The target is a DUF385 domain-containing protein from Pseudonocardiaceae.

Target sequence: MTTVTTAGRWVNKIAMPLVRKFSRWPSTTGRLGMAVLSYRGHRSGRHFSLVVGFHRTSDGIVIKVQLPDRKRWWRNFRHQRRAATLEVAGEQRTGDALATRDDQGHVHVHIDFD

Starting nanobody, with each chain numbered sequentially: QLQLQESGPGLVKPSETLSLTCTVSGGSVSNEGYAWGWIRQPPGKGLEWIGHIDYSGRAYYNPSLENRVTISVDTSKNQFSLKLSSVTAADTAVYYCARLDSLDNRIDHRGQGTLVTVSS

All structures and outcomes here come from computational predictions of the binding interface, not from measurements.

Would R58L with D104I make a stronger or weaker predicted binder? The nanobody's R58, in CDR2, has no steady target contact, while D104, in CDR3, rests against target W73. Much weaker, by prediction. No reliable pose emerges, so neither replacement can be singled out.

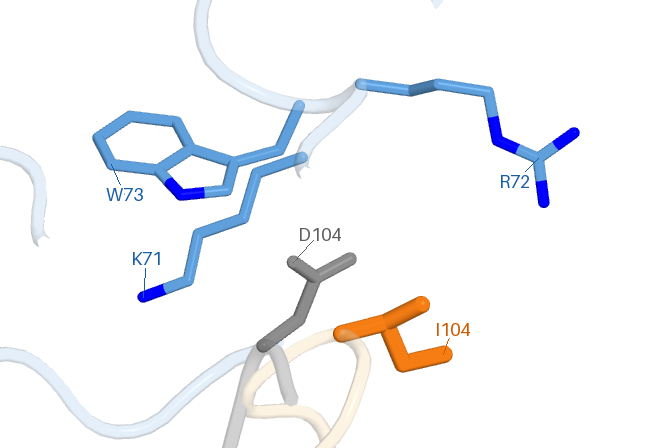
D104I is overlaid on the parent's pose near target K71, R72 and W73, with the old side chain gray, the new one orange and target residues blue. Each close-up shows one of several predicted models, with close polar atoms joined by dashes; the text goes by what most predictions agree on, which may be fewer bonds.

Is D54E, at a CDR2 position with no stable hold on the target, an upgrade or a downgrade? Neither: predicted binding moves sideways, and the parent sequence stays. The pose shifts, but the longer acid finds no partner either.

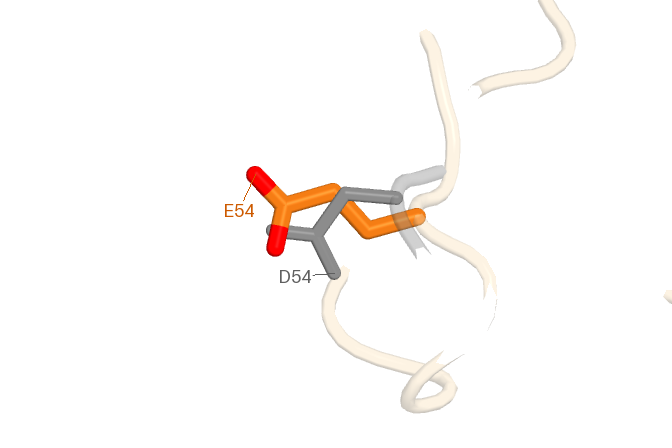
D54E is shown with the old binder laid onto the new pose and no target residue close enough to draw.

Do D54V, A59Y and D104Y together disrupt association? Of the original residues, only D104 consistently touches the target, at W73. Yes, predicted association is badly disrupted, and the mutant cannot be placed with confidence. Trading two acids for hydrophobic side chains may matter, but the three effects are entangled.

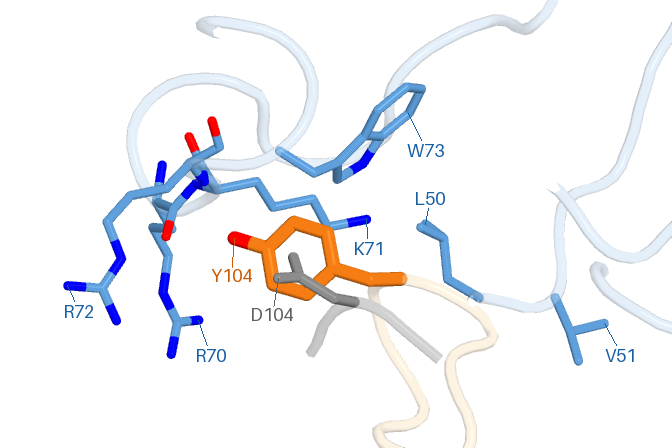
D104Y is overlaid on the parent's pose beside target L50, V51 and R70 through W73.

Would D54F alone hurt the binder's grip, given that D54 makes no lasting target contact? Yes, it is expected to weaken binding, and the pose becomes uncertain. Since glutamate is tolerated here, the loop may prefer an acid to a bulky ring.

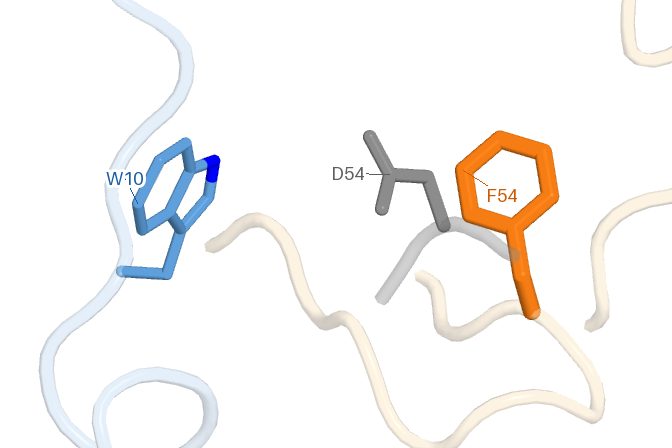
D54F is shown with target W10.

How do R58V and N105W change affinity? The binder's R58 has no regular partner, while N105 in CDR3 lies against target V51 and shares a backbone-to-backbone hydrogen bond with it. Predicted affinity falls sharply, with no dependable pose. Tryptophan might crowd the pairing with this target strand, though R58V could also contribute.

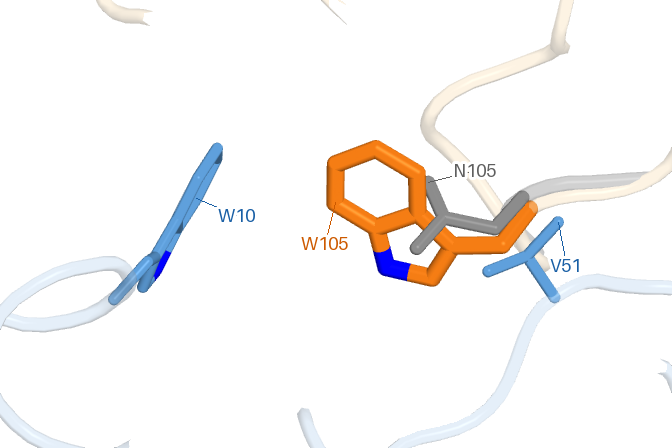
N105W is overlaid on the parent's pose near target W10 and V51.

Are A35Y in CDR1 and A59T in CDR2, where neither alanine steadily touches the target, predicted to strengthen or weaken binding? They are predicted to strengthen it, and both enter the parent sequence. The pose shifts, yet neither new side chain settles against the target, so direct contacts do not explain the gain.

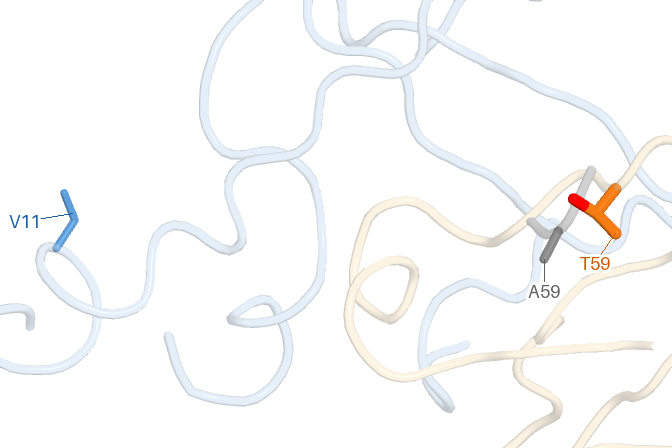
A59T is shown with target V11.

If D104F replaces the acid lying against target W73, is the binder stronger or weaker? Far weaker in the prediction, with no convincing pose. A ring beside tryptophan sounds attractive, but this lone replacement suggests that the site favors a polar or negatively charged group.

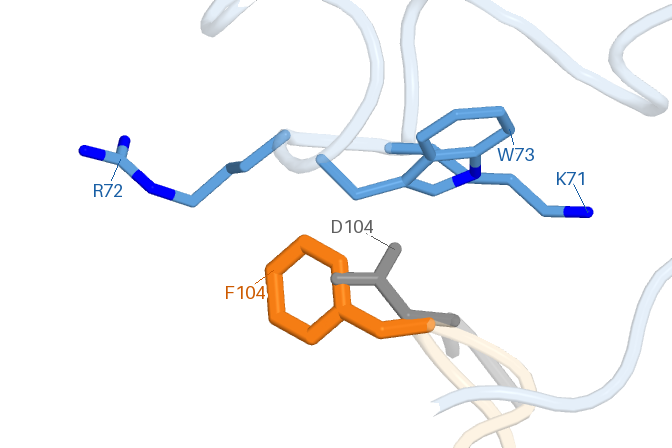
D104F is overlaid on the parent's pose beside target K71, R72 and W73.

Is D104E, which lengthens that same neighbor of target W73 by one carbon, an upgrade or a downgrade? A predicted upgrade, and it joins the parent sequence. In a shifted pose, E104 lies against target K71 and W73 and hydrogen-bonds to the backbone of R72 and W73. The binder's L103 also gains contact with target K71. The extra reach probably lets the carboxylate meet backbone NH groups in this helical patch.

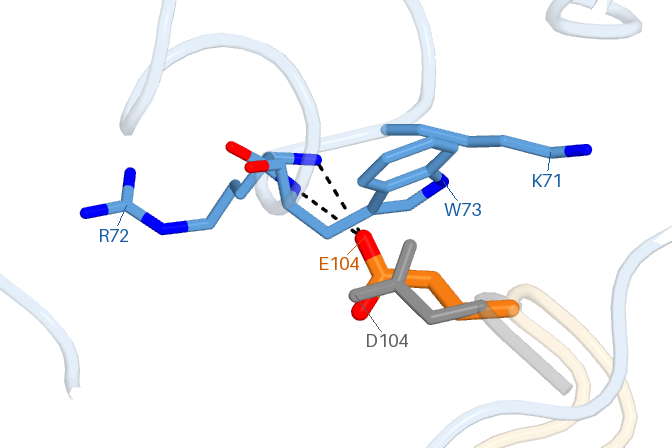
D104E is shown with target K71, R72 and W73.

Does combining W36S, E104D and R106L disrupt association? W36 in CDR1 has no steady partner, E104 holds the target's K71 to W73 patch, and R106 in CDR3 leans on target F48 and L50. Yes, modelled association suffers greatly. The pose moves and D104 keeps only its packing against W73, while L106 still touches F48 and L50 and S36 remains unengaged. The lost hydrogen bonds are a plausible part of the cost.

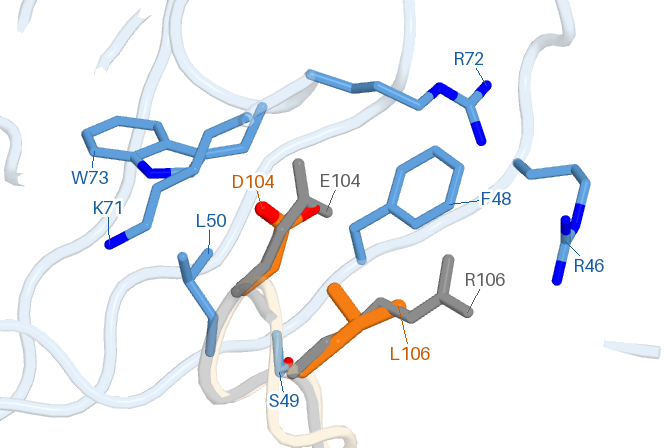
E104D and R106L are shown with target F48, S49, L50 and K71 through W73.

Would S56K and Y60M in CDR2, plus D101E in CDR3, hurt the grip? None of the old residues has a persistent target contact. No, the predicted grip improves, and all three pass into the parent sequence. The pose adjusts, but the new residues form no stable contacts either, leaving the source of the gain unclear.

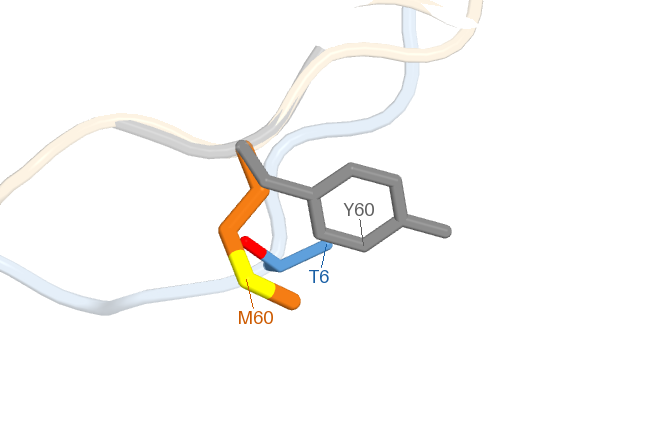
Y60M is shown near target T6, with the old binder laid onto the new pose.

How does G33D, at a CDR1 glycine with no regular target partner, change affinity? It probably leaves computed affinity unchanged, and it is not kept. Although the pose shifts, the added acid finds nothing to hold.

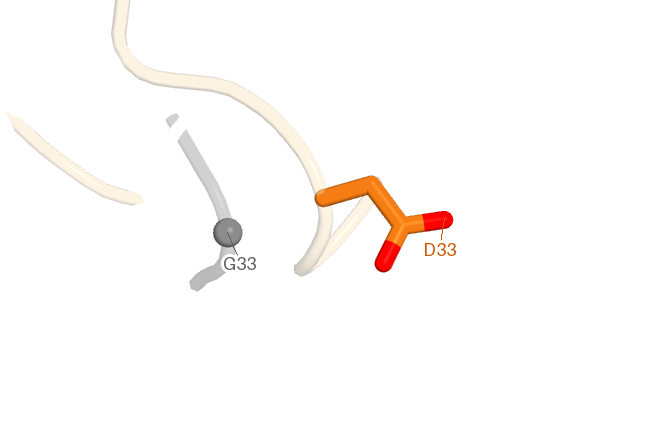
G33D is shown with no target residue close enough to draw.

Is E104Y, which replaces the glutamate bonded to the backbone of target R72 and W73, predicted to strengthen or weaken binding? It is predicted to weaken it greatly, and no trustworthy pose remains. As with phenylalanine, the likely problem is that a large neutral ring cannot stand in for a carboxylate.

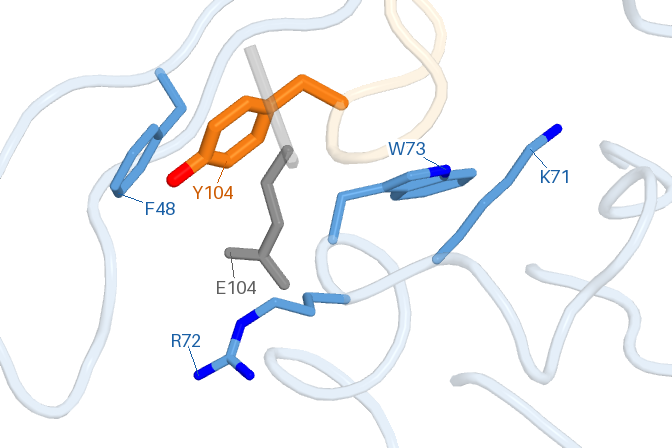
E104Y is shown with target F48, K71, R72 and W73.

Would G57E, T59A and E104D give a stronger or weaker binder? The two CDR2 residues lack steady contacts, while E104 engages target K71 through W73. A weaker one, according to the prediction. The pose changes, E57 and A59 gain no partners, and D104 retains only its contact with W73. Shortening the acid probably contributes, though the CDR2 replacements may matter too.

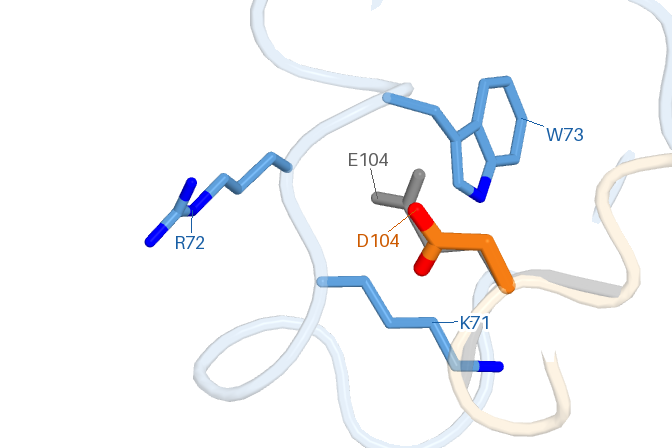
E104D is shown beside target K71, R72 and W73, with the old binder laid onto the new pose.

Is G57Q with R58W, at neighboring CDR2 positions that have no firm target contact, an upgrade or a downgrade? A large predicted downgrade. The pose shifts without either new residue engaging the target consistently, so the contacts offer no explanation.

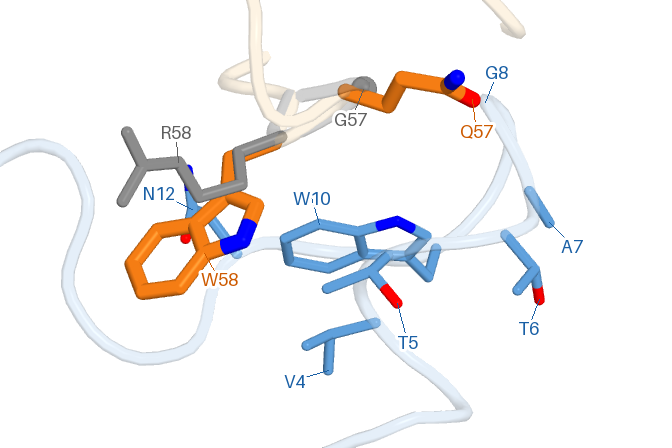
G57Q and R58W are shown near target V4 through G8, W10 and N12, with the old binder laid onto the new pose.

Do K56G, R58K and E104Y disrupt association? Among the old residues, only E104 holds the target, at K71 through W73. Yes, predicted association is severely disrupted, and the binder has no reliable placement. E104Y does similar damage alone, so it could account for this result without the other two.

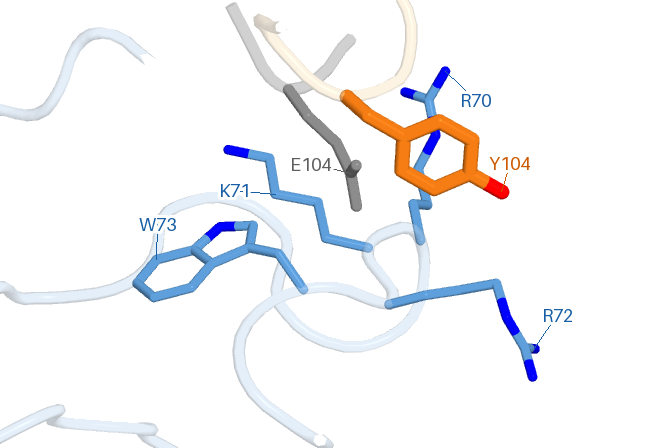
E104Y is overlaid on the parent's pose near target R70 through W73.

Would E104D with R106L hurt the grip? In the parent sequence, E104 bonds to the backbone of target R72 and W73, and R106 rests on target F48. Yes, modelled binding is much weaker. In the altered pose, D104 still touches W73 and bonds to R72, but the W73 hydrogen bond is gone, and both it and the binder's L103 lose target K71. L106 touches target F48 and L50, yet that packing does not rescue the mutant. Arginine may offer something leucine lacks, although R106L is not tested alone.

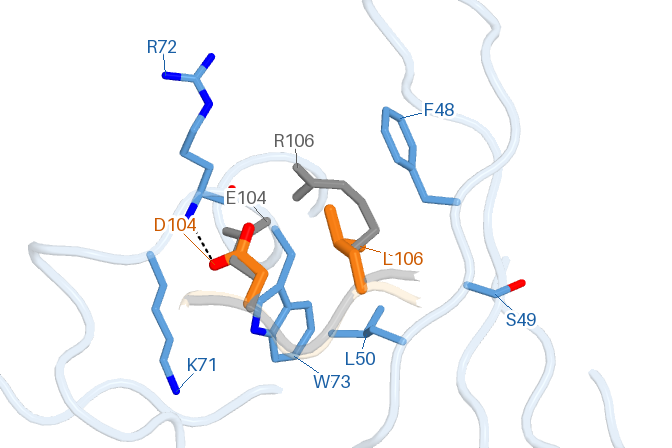
E104D and R106L are shown with target F48 through L50 and K71 through W73.

How does W36S alone change affinity, given that this CDR1 tryptophan has no steady target contact? Predicted affinity stays about the same, and the parent sequence is retained. Serine makes no stable contact either. This suggests that the earlier loss with W36S, E104D and R106L comes mainly from the two CDR3 replacements.

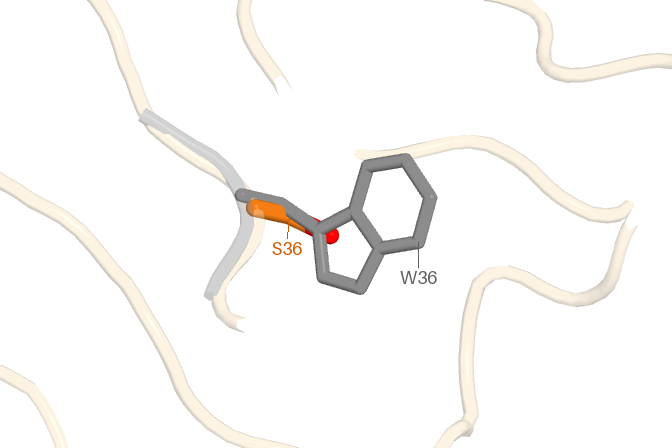
W36S is shown with no target residue near enough to draw.

The best design carries A35Y, S56K, A59T, Y60M, D101E and D104E. Its predicted binding is far better than that of the starting nanobody, and its interface is modelled with confidence.

Final sequence: QLQLQESGPGLVKPSETLSLTCTVSGGSVSNEGYYWGWIRQPPGKGLEWIGHIDYKGRTMYNPSLENRVTISVDTSKNQFSLKLSSVTAADTAVYYCARLESLENRIDHRGQGTLVTVSS

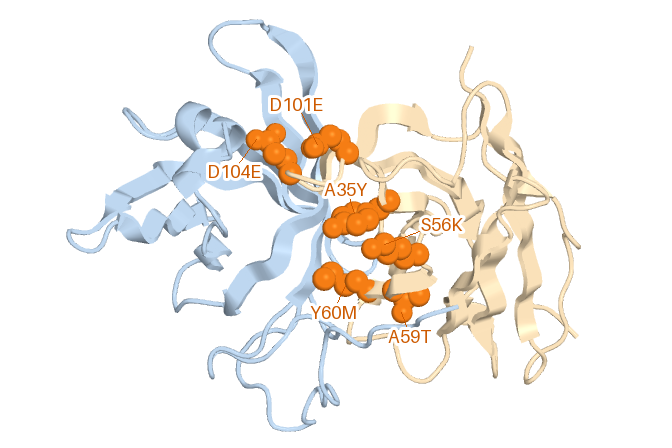
The whole final complex is shown with the target pale blue, the binder pale orange and side chains that differ from the start as orange spheres.

Against this target, the predictions favor a CDR3 that pairs with a strand and reaches the nearby helical patch. The binder's N105 and I107 make backbone hydrogen bonds with target V51 and S49, respectively. Around them, L100 covers target V51, R106 rests on target F48, and L103 lies against target R70 and K71. The clearest side-chain preference is at binder position 104, where glutamate appears to have the length and chemistry to bond to the backbone of target R72 and W73.

The framework supplies the rest of the modelled interface, though no mutant probes it. Its hydrophobic L47, W49 and P63 collectively cover target M34, V36 and V51, while K45 through E48 meet target E87, A89 and G90 through packing and backbone hydrogen bonds. The five retained replacements other than D104E help as groups, with no direct contact to explain why.

The predictions argue against aromatic residues or a shorter acid at binder position 104, and against phenylalanine at 54. They also favor keeping the binder's R58, N105 and R106, with less certainty: every mutant that replaces one fares much worse, but each also carries another replacement.